Designing a minibinder against dynein light chain

How does a small protein grip a surface that is oily in one place, polar in the next and charged a little farther on? The target is dynein light chain from Decapoda, and the site combines strands bearing hydrophobic and polar side chains, a loop with aromatic rings, and a helix rich in lysines and acids. Covering a nonpolar group is generally favorable, while covering a polar one costs it its contact with water.

The target sequence is: MSSDRKAVVKNADMSEEMQQDAVDCATQAIEKFNIEKDIAAYIKKEFDKKYNPTWHCIVGRNFGSYVTHETKHFIYFYLGQVAILLFKSG

The starting binder, 93 residues long, is: MEKFVLEIEVEGKKLRLEVEKDDDYIFLSYEDDEYFIMFSVTEDENGIITAVVAISKNGGPLYLKILKLDKKDFTIDTLKDALKYVFKKVEAQ

Computed backbone of the complex, before any changes:
């Protein structure tokens, strides 16, 4: 079953290029994995490779808008019904 | 890959959290109709651990705690303590 999920960026603090990479990477992850923790791990590892450590990724269905002062360079977006938060700590 | 279970009690409810461990990565994800819980631990080339704990209740705002500590200071109790800390913040809302 191919992914026909719509990407909706809800909030971001990163370049438009990085935002697009995050969406593309998440799309690839969802094509490969069905379990949220595997999807998150894939995205985190790809961003560590391309943009240097240390990235963190949270994937789930049931969490709302992200608010914290502890994150840097983040994106919170949906692919279909899946919520994704990706951010760099440091 | 190793797997183990953490049990934690929140508001009289016991949660069984399945934790996965690789050489330099620990991951925990749990979801039910009330909570979404995630914990992620990574180690950099200098032996510094970054741990992220994230909890949302009933689809509400995600509460985060980020810890940075030397690998020698990280234990399972560190994970449990961080989870309990964030739970207190989520439940105080």

Every structure here, and every gain or loss in binding, comes from computation and has not been checked by experiment.

In the starting model, binder Phe36 and Met38 lie against target Ile58, binder Ser56 and Leu62 meet target Phe63, and binder Val52 touches target His56 and Phe87. Binder Gly59 and Gly60 form backbone hydrogen bonds with target Gly64. Each new design mutates the best binder so far, the parent, and is compared with it.

What happens when M38Q puts an amide in the binder's fourth strand? The mutation is predicted to be helpful. Met38 rested against target Ile58, whereas Gln38 hydrogen-bonds to the backbone of target Val59. Glutamine has about the reach of methionine, and probably gains by giving a partner to a backbone group that the binder covers. This design becomes the parent.

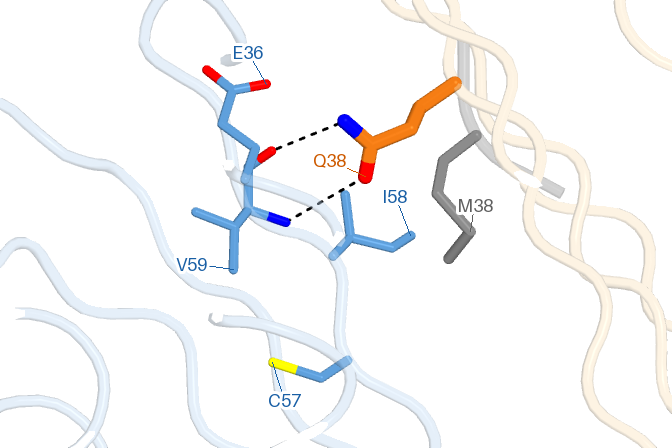
M38Q is shown with the old side chain in gray, the new one in orange, and target Glu36, Cys57, Ile58 and Val59 in blue. These views use one predicted model apiece and draw its polar contacts as dashes; the text goes by what most predictions agree on, which may be fewer bonds.

How does a branched hydrocarbon fare there, with Q38I? It is predicted to be harmful. Ile38 makes nonpolar contact with target Ile58 but cannot bond to the Val59 backbone, which suggests that the packing is worth less than the hydrogen bond. Gln38 stays.

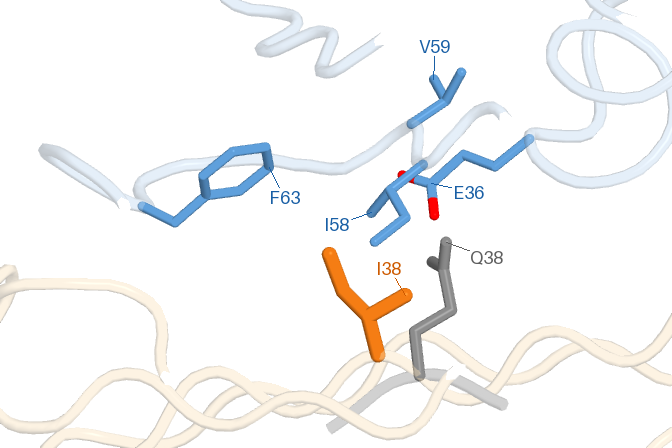
Q38I is shown beside target Glu36, Ile58, Val59 and Phe63.

What about Q38G/S56N, which removes one side chain and enlarges another on the fifth strand? The pair is predicted to be harmful and is dropped. Gly38 loses the bond to target Val59 and only grazes Ile58. Where Ser56 sat against target Phe63, Asn56 merely brushes that loop. The binder also shifts: its Asp22 gains a salt bridge to target Lys45, but its Leu62 leaves target Ile58 and its Leu64 leaves target Tyr66 and Phe87. Neither mutation can be blamed alone.

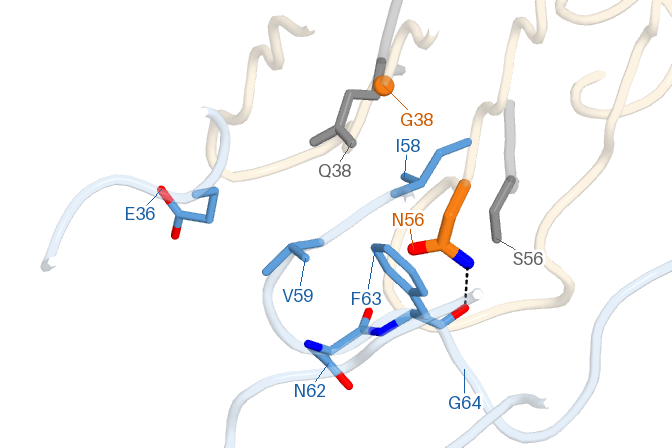
Q38G/S56N is shown with target Ile58, Val59, Asn62, Phe63 and Gly64.

Suppose only the serine changes, with S56D: what then? The prediction is that this is very harmful. Ser56 fitted against target Phe63, while with Asp56 the binder cannot be placed reliably. A plausible reason is the cost of stripping water from a carboxylate beside an aromatic ring. The parent keeps Ser56.

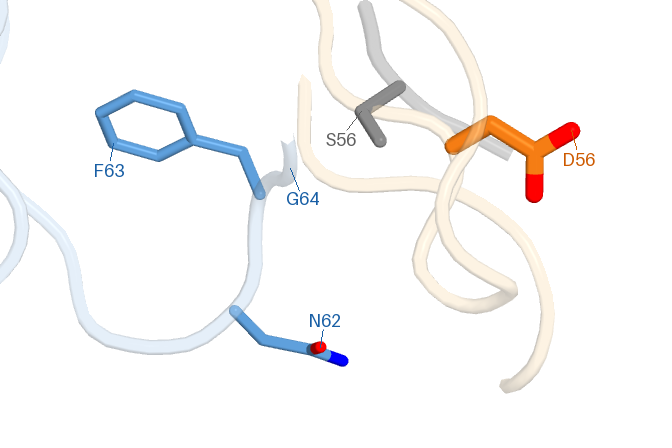
S56D is laid onto the parent's pose, near target Asn62, Phe63 and Gly64.

What does E20H do on the binder's second strand? It is predicted to be harmless, with no real gain. The parent's Glu20 leans on target Lys37, and His20 finds no lasting partner, so that contact with the helix appears to contribute little. The mutation is not kept.

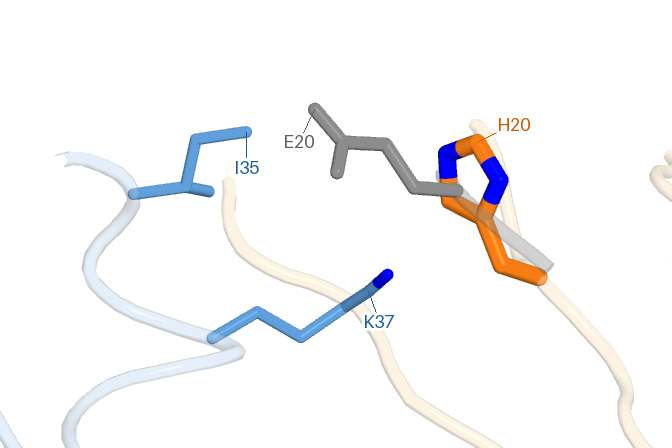
E20H is shown with target Ile35 and Lys37.

Back on the fourth strand, how does Q38L compare? Leucine is predicted to be very harmful. It cannot make glutamine's bond to target Val59, and no dependable binding arrangement emerges. The lost bond is probably only part of the story, since methionine and isoleucine also lack it and still gave a defined complex. The contacts do not explain the severity, and Gln38 remains.

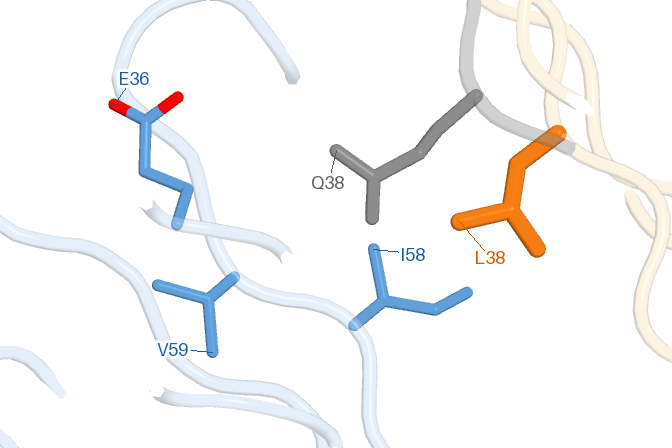
Q38L is shown near target Glu36, Ile58 and Val59.

And an aromatic ring in the same place, with Q38Y? This mutation is predicted to be harmless. Tyr38 trades the bond to target Val59 for one to the backbone of Cys57 and lies against Ile58, while binder Glu20 loses touch with target Lys37. Glutamine and tyrosine differ greatly in shape, so their similar showing suggests that reaching the target backbone is what counts. With no clear gain, the parent stands.

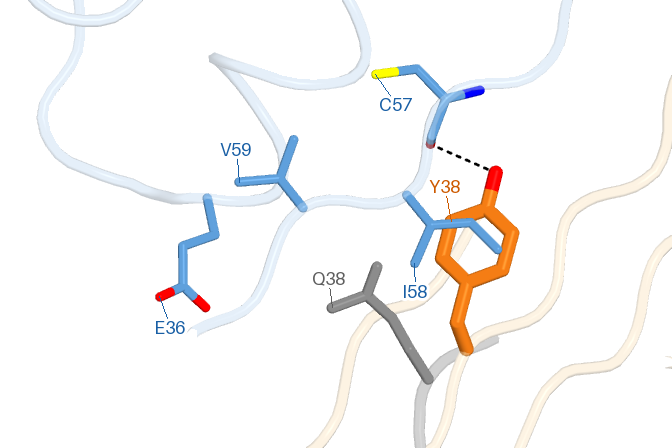
Q38Y is shown with target Glu36, Cys57, Ile58 and Val59.

What comes of Y25E, an acid on the third strand facing the target helix? Predicted binding is essentially unchanged. Tyr25 only skims target Lys37 and Ala40 in this parent, and Glu25 only skims Lys44, forming no salt bridge. Neither seems engaged enough to matter, and Tyr25 is retained.

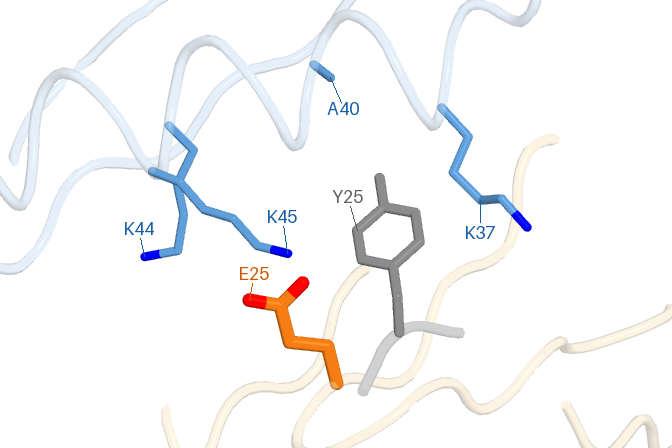
Y25E is shown facing target Lys37, Ala40, Lys44 and Lys45.

What if F36Y/Q38R adds a hydroxyl and a positive charge to the fourth strand? Together they are predicted to be very harmful. In the parent, Phe36 covers target Ile58, Gly60, Asn62 and Phe63, and Gln38 bonds to target Val59; the new design has no trustworthy placement. Crowding or burial of polar groups could be responsible, but the two effects cannot be separated. Both mutations are discarded.

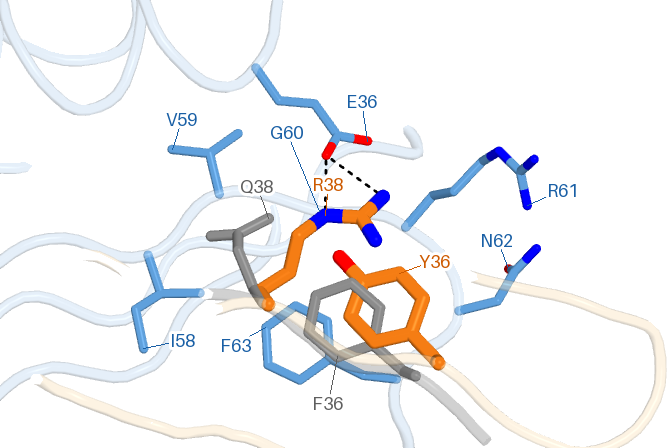
F36Y/Q38R is shown with target Glu36 and the stretch from Ile58 to Phe63.

What is the effect of removing a methyl group on the fifth strand, with T50S? It is predicted to be helpful. Thr50 simply rested on target His56, whereas Ser50 hydrogen-bonds to it and touches target Thr54. Elsewhere, binder Gln38 and Ala54 settle against target Ile58. The smaller side chain may let the hydroxyl turn toward the imidazole and the sheet sit more snugly. This design is the new parent.

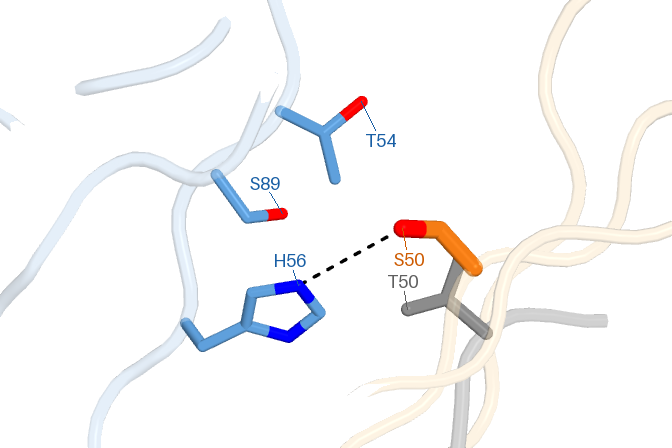
T50S is shown with target Thr54, His56 and Ser89.

How does the binder respond when F36V shrinks a hydrophobic side chain? The change is predicted to be harmful. Phe36 spans target Ile58, Gly60 and Phe63, while Val36 reaches only Asn62 and Phe63 in the loop. The broad ring probably earns its place by covering strand and loop together, and it stays.

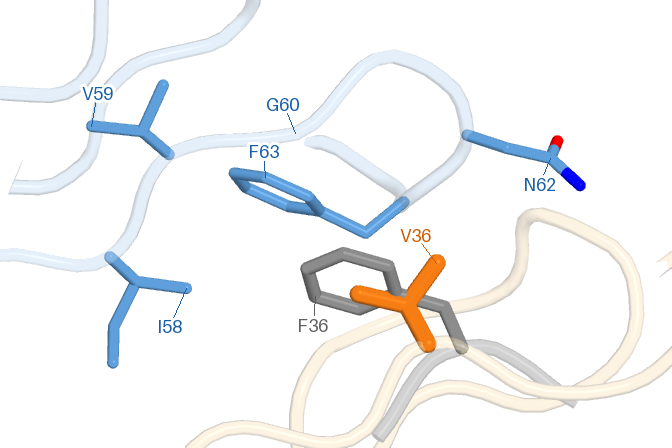
F36V is shown with target Ile58, Val59, Gly60, Asn62 and Phe63.

What should we expect from F39I/T42S, both on the fourth strand? This pair is predicted to be very helpful. Binder position 39 has no persistent target contact as either residue. Thr42 lay against target Lys44, and Ser42 now hydrogen-bonds to it, a natural pairing of hydroxyl and ammonium. Binder Phe27 also gains contact with target Ala40, and binder Ser40 with target His56, while binder Ile66 loses target Ser89. The new bond is a tempting explanation, but Ile39 might adjust the sheet indirectly, so the credit belongs to the pair. Both are carried forward.

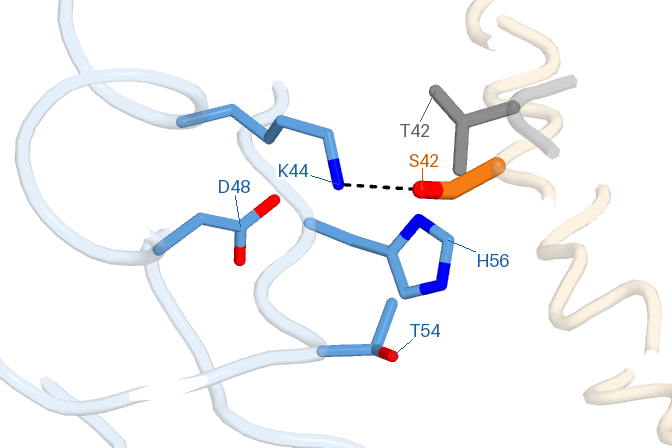
T42S is shown with target Lys44, Asp48, Thr54 and His56.

What follows from shortening an acid on the second strand, with E18D? The mutation is predicted to be harmless. Glu18 forms a salt bridge with target Lys37, which Asp18 scarcely reaches. The bridge seems to be worth little, as is common where water competes for the charges. The parent is unchanged.

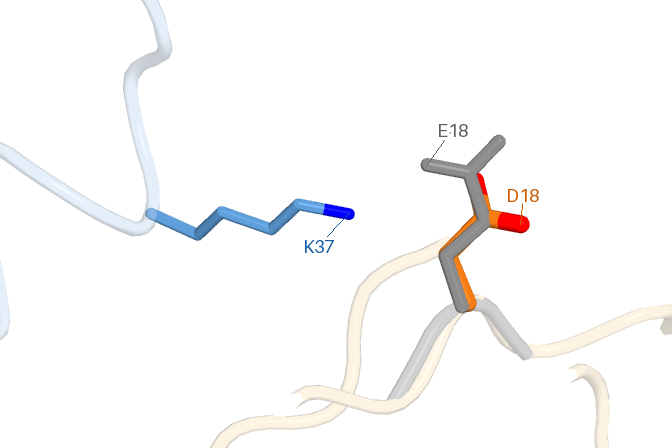
E18D is shown with target Lys37.

And trimming the fifth strand, with I55V? The predicted effect is neutral. Neither Ile55 nor Val55 holds any contact with the target, and the binder's fold presumably tolerates the lost methyl group. Ile55 is retained.

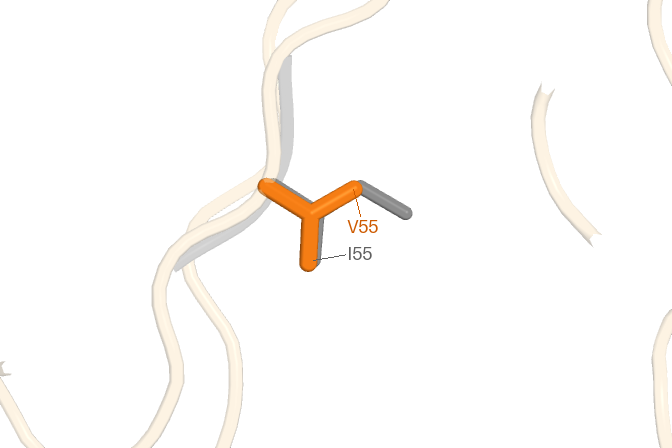
I55V is shown, with no target residue near enough to draw.

How does E31L/L62I fare, replacing a third-strand acid and reshaping a loop residue? It is predicted to be very harmful. Glu31 sat near the like charge of target Glu36, and Leu31 instead touches target Asn62. Leu62 lay against target Ile58 and Phe63; Ile62 keeps Phe63, exchanges Ile58 for Tyr66, and makes a backbone hydrogen bond with target Ser65. Uncovering Ile58 may matter, but these plausible-looking contacts do not explain so large a loss, and neither mutation is tested alone. The parent stands.

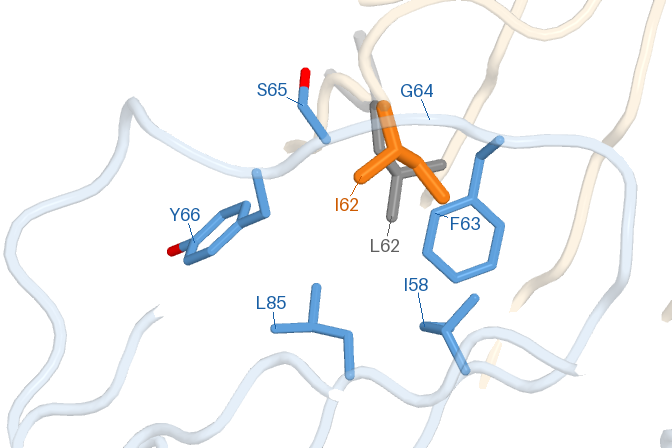
L62I is shown with target Ile58, Phe63, Ser65, Tyr66 and Leu85.

What does Y25D do opposite the target's lysines? It is predicted to be harmless, but no improvement. In this parent Tyr25 lies along target Ala41, Lys44 and Lys45. Asp25 forms salt bridges with both lysines but approaches target Asp48. Binder Phe27 moves along the helix, binder Glu18 loses its bridge to target Lys37, and binder Leu64 leaves target Phe87. The new attraction may be offset by repulsion and lost packing, and the mutation is not kept.

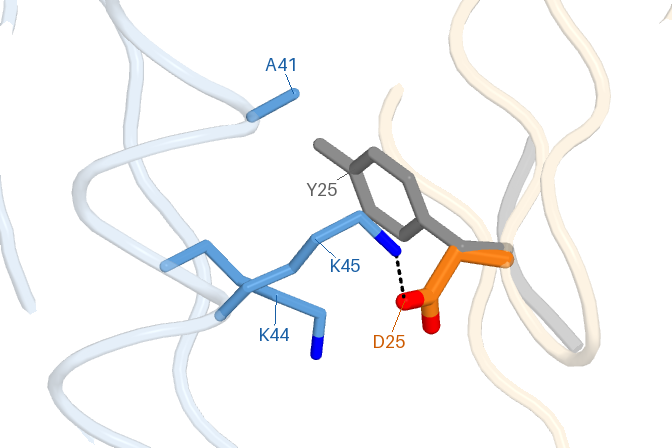
Y25D is shown with target Ala41, Lys44 and Lys45.

The best design carries M38Q/F39I/T42S/T50S. It is predicted to bind far better than the start, with a confidently modelled interface.

Its sequence is: MEKFVLEIEVEGKKLRLEVEKDDDYIFLSYEDDEYFIQISVSEDENGIISAVVAISKNGGPLYLKILKLDKKDFTIDTLKDALKYVFKKVEAQ

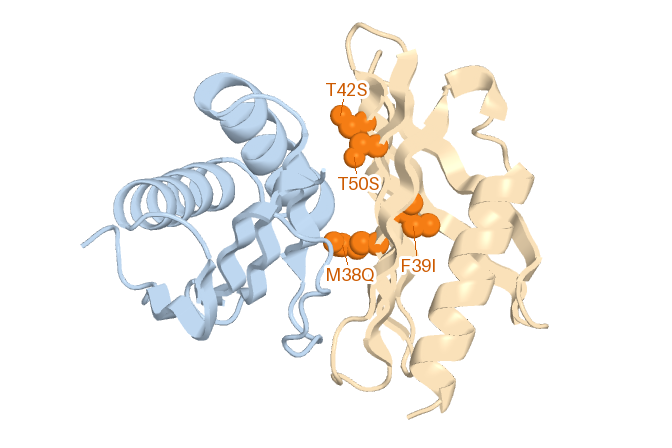
The final complex is shown with the target in pale blue, the binder in pale orange, and side chains that differ from the start as orange spheres.

What, then, does this target want? The predictions favor a hydrophobic center, with a broad ring at binder position 36 and Leu62 covering target Ile58 and Phe63, while binder Val52, Leu64 and Ile66 gather around target Phe87. At binder position 38 they favor a neutral side chain that hydrogen-bonds to the target backbone, either glutamine or tyrosine. They also favor small hydroxyl residues on the binder: Ser50 toward target His56, Ser56 against target Phe63, and Ser42, tested only together with Ile39, toward target Lys44.

Changing charges at binder positions 18, 20 and 25 makes little predicted difference. The predictions argue against a purely nonpolar residue at 38, a small one such as valine at 36 and an acid at 56, and against the combinations Q38G/S56N, F36Y/Q38R and E31L/L62I.